User: The target is ferric uptake regulation protein, with this sequence: MNNVNIIESFKRYLKKRGLKWTWQREAIVSLFFAKDVHVSTEELYYEIRKESPKVGYSTVYRTLRLLVEAGLALESRFGDGVVLFEQSHKGKHHDHLICLKCGKIIEFENPKIEEMQKEIAAAKGFQMESHKLEIYGYCRECRE

The starting antibody Fv, numbered sequentially along each chain, is: VH: QVQLQQSGPDVVRPGVSVKISCKGSGYNFKLYFVHWVKQSHAKSLEWIGVINPLLGSIKYNQKFKGKAAITVDKSSSTAYLELARLTSEDSAIYYCASNGVASRTLYWGQGTSVTVSS VL: DIVLTQSPATLSVTPGDSVSLSCRASQTVDDNLHWYQQKSHESPRLLIKYASVLESGIPSRFSGSGSGTDFTLSINSVETEDFGMYFCQQQYDFPLTFGAGTKLELK

Here is the predicted structure of the unmutated complex.
């Protein structure tokens, strides 16, 4: 799905919710879709405030939440309480290795794991829409 | 910093179309809206429309729907305004102007004069 | 559409005079009101952004005030280089709109 189709889908979602496509929402959405990996609310908030200091933190967070509700973003919570958002990329996503000691997050992607997940869902009669895989352990620096 | 360089002046006959270019430099082009503004003989300024190069969204002033078409070429950091079926009323200076997606102030190109003469 | 009404249409002054230019919006634009100077055959030059913030490189004799619907551009001690057209512009809502301008000219 290209950016034009994604944005029209989001605008339809906003209209369904009785919400407007505002300049603040367009700014936040534009900055979000310019990111290649994940981004925190704080990161976008500080970037927007460089040029528009009256845009509030809650406005940024609520817009990111609306993207998640519309199926255009994924929210991930990590061990130190950090919440990150990433684009919902069909067929390409990042799973996470999380260090229990230092909190280091290592992103990975493995097609064999993806195929196994699809096979399990199909064998159980599931129509898979999404999944999350988080592996907890100790990074190279923290293992004994 | 933001620099907008427009194509040179055009003198054209009624009924044809013209395409004006606006090349941006010194910034991340896809994170800046590109607006087009008409300044007529009476020196009044009229907003024609805007394109978001990253998202591909376009909004037109209703007055210019059917007259104006706004496009971009992201690879060359260039926006275009095409004006169709020109009449003498289309003779004006046309500006491109840009703001960053998080900003509400405009940086202006130097303007492009379009003269429609028989 | 948000209508911006500028007054006066023309302001004739002697260098050294202090002047105020008015811009009134038909509905609130909060502080998304900007002031431009335009001299003959030039593109608009931003003077004041967000109603009251002086743009970098603009002389301190220029100042802006107001919010909502009523806005003022002030020039303290006009200089000969200040003659020209002055426009207000809103970017609160689409379509973007401009005032008709105030011409500042030598008396």

Model: All structures and effects of sequence changes described here are inferred from computational predictions, not measured.

User: What happens with heavy-chain Asn52Tyr, Gly56Tyr and Ser57Asp together?

Model: They are predicted to weaken binding sharply. In the starting CDR-H2, Asn52 hydrogen-bonds to target Glu26 and Ser30, Ser57 also bonds to Glu26, and Gly56 grazes target Val4. The candidate cannot be placed reliably. Two bulky rings and an acid near Glu26 could each be responsible.

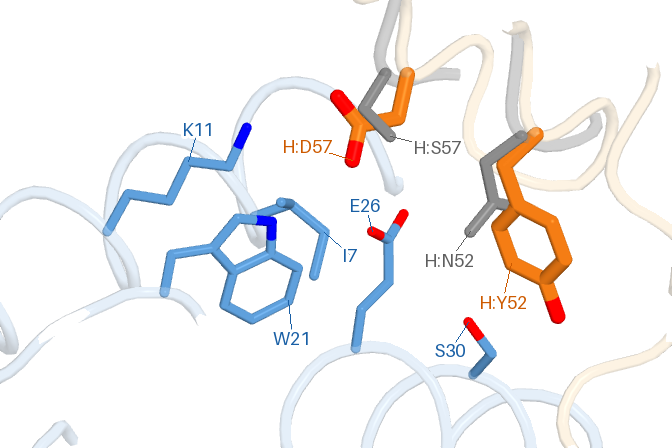
Heavy-chain Asn52Tyr and Ser57Asp are overlaid on the earlier pose near target Glu26 and Ser30, with old side chains gray, new ones orange and target residues blue. In every panel, a dashed line is a polar contact in that particular model; only those that persist from model to model count as bonds in the text.

User: What about heavy-chain Leu31Gln alone?

Model: This candidate scores far below the parent sequence. The CDR-H1 leucine rests against target Ala34, whereas glutamine leaves the binding mode uncertain. A polar amide probably makes a poor partner for that small hydrophobic surface.

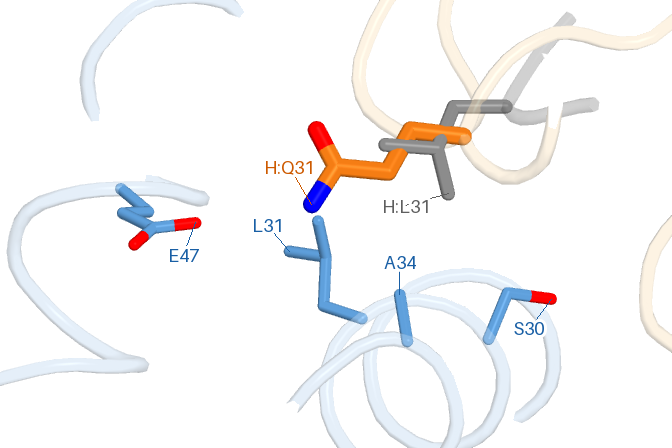
Heavy-chain Leu31Gln is shown with target Ser30, Leu31, Ala34 and Glu47.

User: How do light-chain Asp30Gly, Tyr92Leu and Phe94Asn fare?

Model: Predicted affinity rises, and this becomes the parent sequence. None of the original residues holds a steady target contact. Afterward, Leu92 in CDR-L3 brushes target Trp23, while Gly30 and Asn94 remain unengaged. So little contact does not explain the gain, and no single mutation can take the credit.

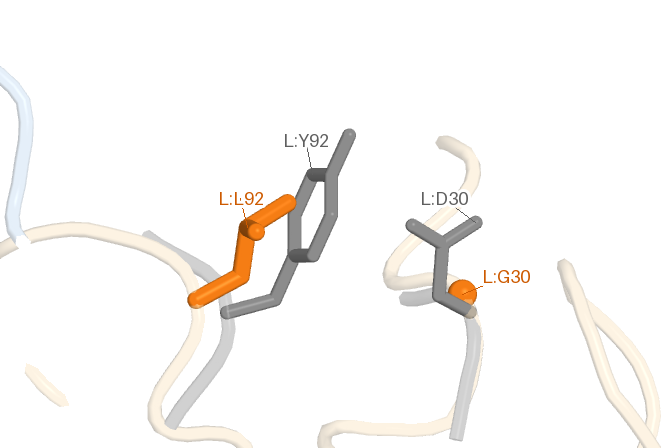
Light-chain Tyr92Leu and Asp30Gly are shown, with no target residue near enough to draw.

User: And heavy-chain Thr105Ile with light-chain Pro95Ser?

Model: The pair comes out ahead in the prediction and is carried forward. Neither position touches the target consistently, before or after. Nearby, however, heavy-chain Val101 gains packing against target Ala27, and light-chain Asn94 now hydrogen-bonds to target Glu26. The mutations may act indirectly, by adjusting how CDR-H3 and CDR-L3 sit.

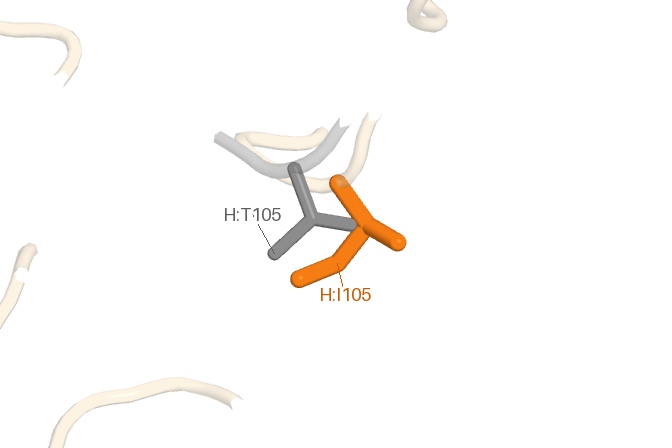
Heavy-chain Thr105Ile is shown, with no target residue within drawing range.

User: What does heavy-chain Leu31Tyr do?

Model: It underperforms badly in silico. In the current parent sequence, this leucine nestles against target Leu31 as well as Ala34; with tyrosine, no dependable arrangement emerges. Taken with the glutamine result, this suggests the site prefers a compact, fully nonpolar side chain.

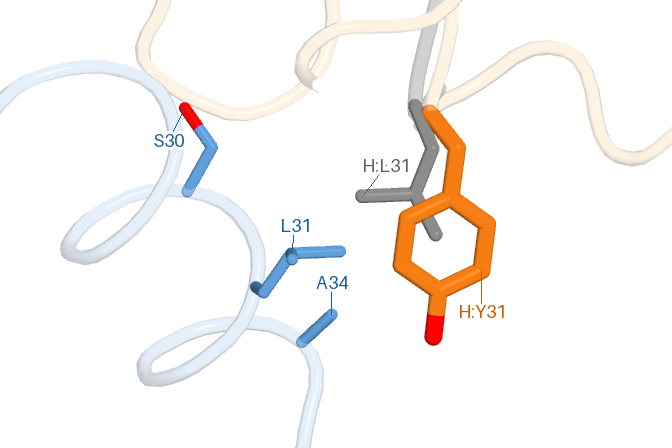
Heavy-chain Leu31Tyr appears beside target Ser30, Leu31 and Ala34.

User: What is the effect of heavy-chain Ser103Thr?

Model: Predicted affinity falls steeply. Ser103 in CDR-H3 lies snugly against target Glu51, but threonine only skims Glu51 and Ser52. The hydroxyl is retained, so the likely difficulty is the added methyl group, which may hinder close approach or alter the loop's shape.

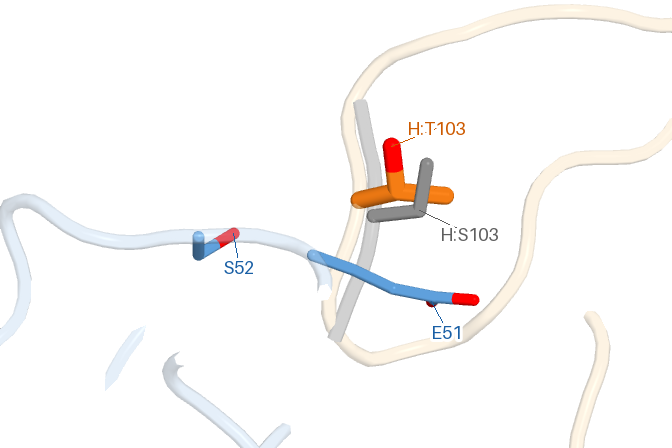
Heavy-chain Ser103Thr is drawn with target Glu51 and Ser52.

User: How about heavy-chain Asn52Asp with light-chain Asn32Lys and Asp93Glu?

Model: This candidate comes out far behind in the prediction. In the parent sequence, light-chain Asn32 has no stable contact and Asp93 only grazes target Thr22 and Trp23, while heavy-chain Asn52 bonds to target Glu26 and Ser30. The new complex is unresolved. Aspartate cannot donate the amide's hydrogen bonds and would face another acid, a plausible cause, though not an isolated one.

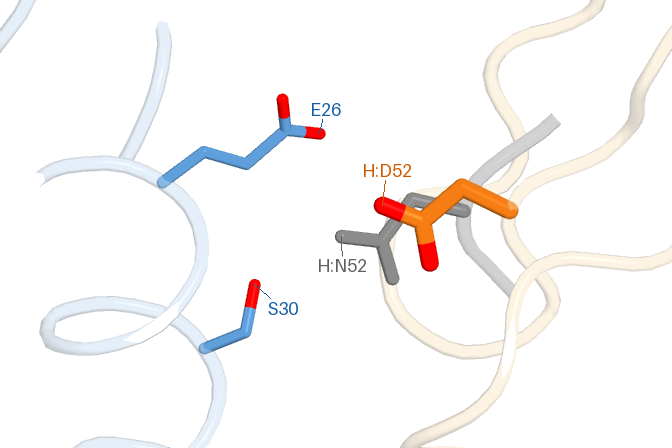
Heavy-chain Asn52Asp is shown with target Glu26 and Ser30.

User: What comes of heavy-chain Ala102Gln and light-chain Asp93Val?

Model: Together they score well below the parent sequence. Ala102 tucks against target Ile48 and makes a backbone hydrogen bond to target Ser52, whereas Asp93 is peripheral. The prediction settles on no clear placement after the change. Glutamine may be too long for the alanine's space, but the valine could also contribute.

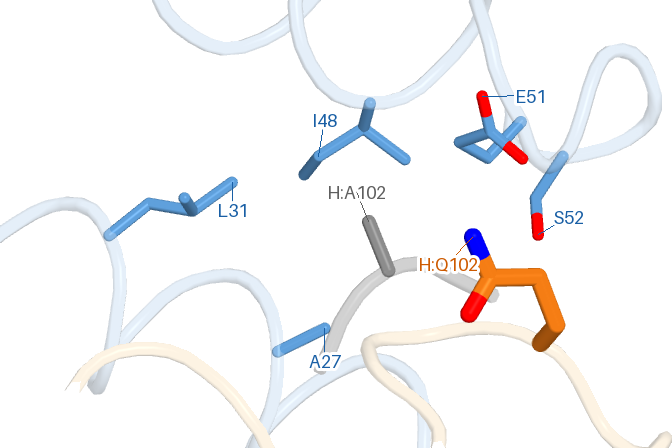
Heavy-chain Ala102Gln is superimposed on the earlier pose near target Leu31, Ile48, Glu51 and Ser52.

User: And heavy-chain Gly56Thr with light-chain Tyr50Asn and Leu92Tyr?

Model: The combination is predicted to weaken binding greatly. Light-chain Tyr50 in CDR-L2 hydrogen-bonds to the backbone of target Glu51, a bond the shorter asparagine does not keep. Restoring Tyr92 removes the light touch on target Trp23. Heavy-chain Thr56 grazes target Val4 as glycine does, but neighboring Leu55 loses its backbone bond to Val4 and its packing against target Phe33. Losses on both chains probably add up.

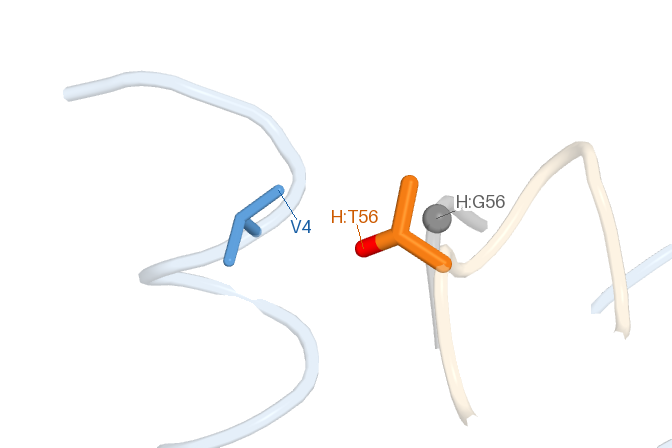
Heavy-chain Gly56Thr is drawn beside target Val4.

User: What if heavy-chain Ser103Thr is paired with Arg104Phe?

Model: The pair underperforms in silico, though less severely than Ser103Thr alone. Position 103 loses its hold on target Glu51. Arg104 lies against target Trp23, but phenylalanine only brushes Glu51, and the antibody shifts. Heavy-chain Phe33 and His35 now meet Trp23, and Phe33 reaches target Ala27. Meanwhile, heavy-chain Leu31 leaves target Ala34, and Val101 leaves target Ser30 and Leu31. The new packing apparently compensates only in part.

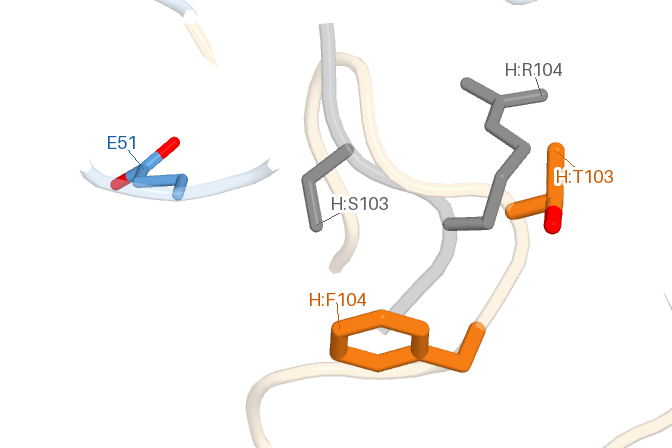
Heavy-chain Ser103Thr and Arg104Phe are shown near target Glu51, with the old binder overlaid on the new pose.

User: How do heavy-chain Phe33Tyr and light-chain Asp93Phe compare?

Model: They come out behind in the prediction. Tyr33 preserves the phenylalanine's packing against target Glu26 and adds a hydrogen bond to it, but heavy-chain Ser57 loses its own bond to that glutamate. Light-chain Phe93 gives up the faint contact with target Thr22 and Trp23. The new hydroxyl may simply displace an existing donor, although either mutation could account for the decline.

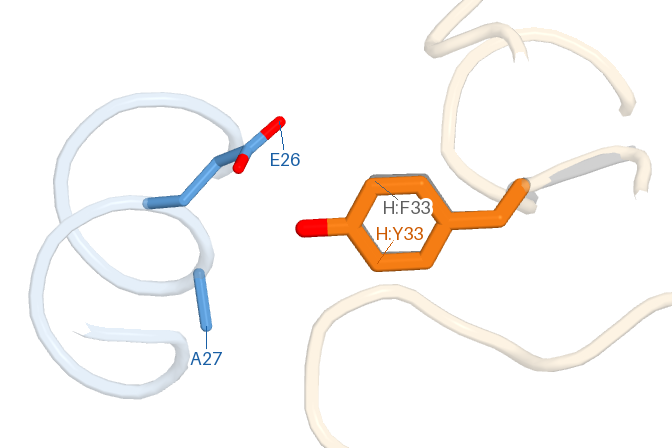
Heavy-chain Phe33Tyr appears with target Glu26 and Ala27.

User: What about heavy-chain Leu54Phe and Ser57Arg?

Model: Predicted affinity falls a long way. Phe54 keeps the backbone bond to target Asn3 and the packing against target Phe33 and Ala34, but trades Ser30 for side-chain contact with Asn3. Arg57 turns the hydrogen bond to target Glu26 into a salt bridge, yet also approaches the positively charged target Lys11. Heavy-chain Leu31 loses target Leu31, and heavy-chain Leu55 loses target Phe33. Repulsion and disturbed packing plausibly outweigh the salt bridge.

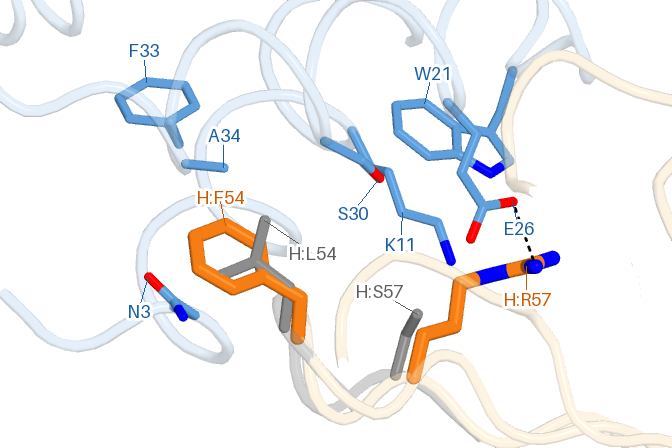
Heavy-chain Leu54Phe and Ser57Arg are shown among target residues including Asn3, Lys11, Glu26, Phe33 and Ala34.

User: And heavy-chain Val101Asp with light-chain Asp31Ser and Asn94Arg?

Model: This candidate scores far below the parent sequence. All the replaced residues have partners: Val101 fits against target Ala27, Ser30 and Leu31, light-chain Asp31 forms a salt bridge with target Lys54, and Asn94 bonds to target Glu26. No trustworthy complex is predicted afterward. Burying a carboxylate in a largely nonpolar patch and removing a charge pair could both be costly.

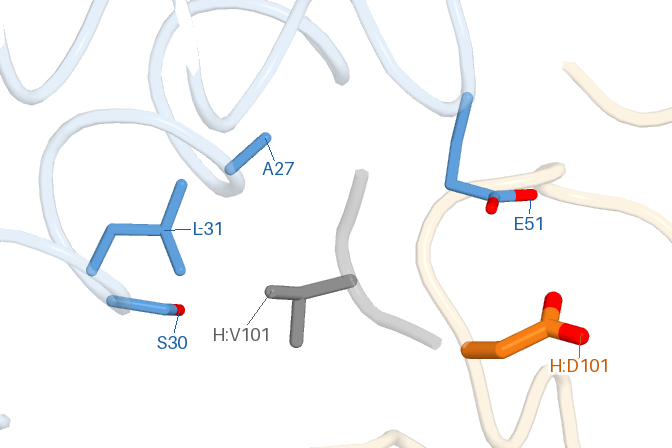
Heavy-chain Val101Asp is laid over the earlier pose near target Ala27, Ser30, Leu31 and Glu51.

User: What follows from heavy-chain Leu55Pro and light-chain Tyr50Arg?

Model: The pair underperforms heavily in silico. Leu55 sits among target Ile7, Val29, Ser30 and Phe33, with a backbone-to-backbone bond to Val4, while Tyr50 bonds to the backbone of target Glu51. The candidate's position is uncertain. Proline has less reach and no backbone NH, which may unsettle CDR-H2, but the effect of losing Tyr50 cannot be separated out.

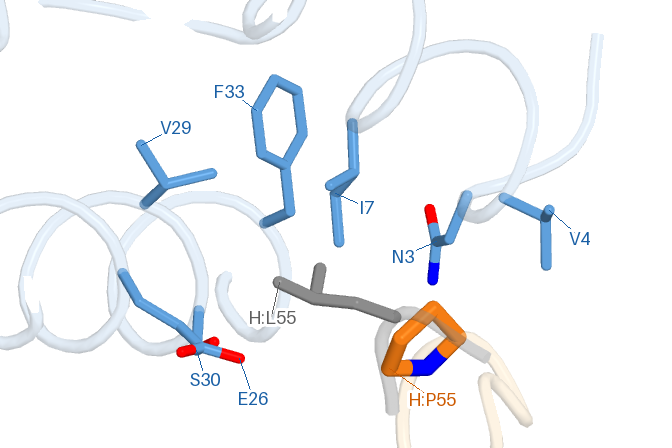
Heavy-chain Leu55Pro is drawn with target residues including Val4, Ile7, Val29, Ser30 and Phe33.

User: How does heavy-chain Gly100Tyr fare?

Model: It is predicted to strengthen binding and becomes the parent sequence. Glycine at this CDR-H3 position makes no lasting contact. Tyrosine lies against target Leu31 and Glu51 and hydrogen-bonds to target Glu47. The ring appears to fill unused space between two target helices while offering its hydroxyl to an acid.

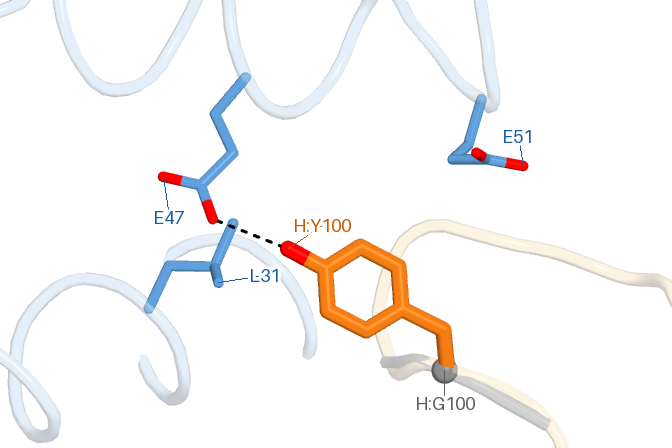
Heavy-chain Gly100Tyr is shown with target Leu31, Glu47 and Glu51.

User: And heavy-chain Val101Tyr?

Model: It scores below the parent sequence. Tyrosine meets the same target residues as valine: Ala27, Ser30 and Leu31. Heavy-chain Leu55 gains contact with target Asn3, but heavy-chain Leu31 loses target Leu31. The larger ring finds no new partner and may nudge its neighbors aside, so valine stays.

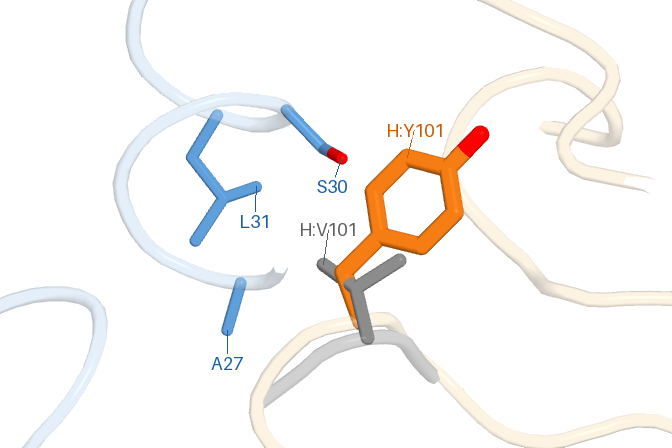
Heavy-chain Val101Tyr appears beside target Ala27, Ser30 and Leu31.

User: Which design is best overall, and what does this target want from a binder?

Model: The best carries heavy-chain Gly100Tyr and Thr105Ile with light-chain Asp30Gly, Tyr92Leu, Phe94Asn and Pro95Ser. It scores far above the start, with a confidently predicted interface. Its sequence is: VH: QVQLQQSGPDVVRPGVSVKISCKGSGYNFKLYFVHWVKQSHAKSLEWIGVINPLLGSIKYNQKFKGKAAITVDKSSSTAYLELARLTSEDSAIYYCASNYVASRILYWGQGTSVTVSS VL: DIVLTQSPATLSVTPGDSVSLSCRASQTVGDNLHWYQQKSHESPRLLIKYASVLESGIPSRFSGSGSGTDFTLSINSVETEDFGMYFCQQQLDNSLTFGAGTKLELK

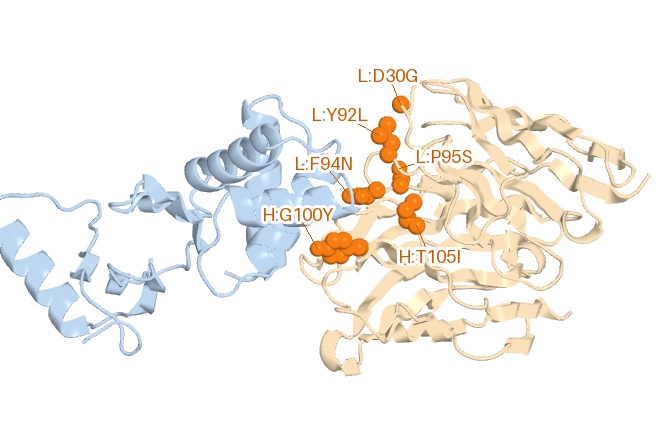
The final complex is shown with the target pale blue, the binder pale orange and side chains that differ from the start as orange spheres.

The predictions favor compact hydrophobic side chains at heavy-chain Leu31, Leu54, Leu55 and Val101, covering target Ile7 and the helical face from Ala27 to Ala34. In CDR-H3, they favor tyrosine at position 100, reaching target Leu31, Glu47 and Glu51, and small residues at Ala102 and Ser103, against target Ile48, Glu51 and Ser52. Heavy-chain Arg104 covers target Trp23.

Target Glu26 appears best served by neutral donors, heavy-chain Asn52 and light-chain Asn94, with heavy-chain Phe33 alongside, while light-chain Asp31 pairs with target Lys54. Changes at light-chain positions and heavy-chain position 105, where direct contact is initially absent, can also help in combination.

The clearest things to avoid in the predictions are glutamine or tyrosine at heavy-chain 31, tyrosine at 101 and threonine at 103. Combined mutations argue more tentatively against acids facing target Glu26, positive charge near target Lys11, bulk or proline in CDR-H2, and replacing light-chain Tyr50.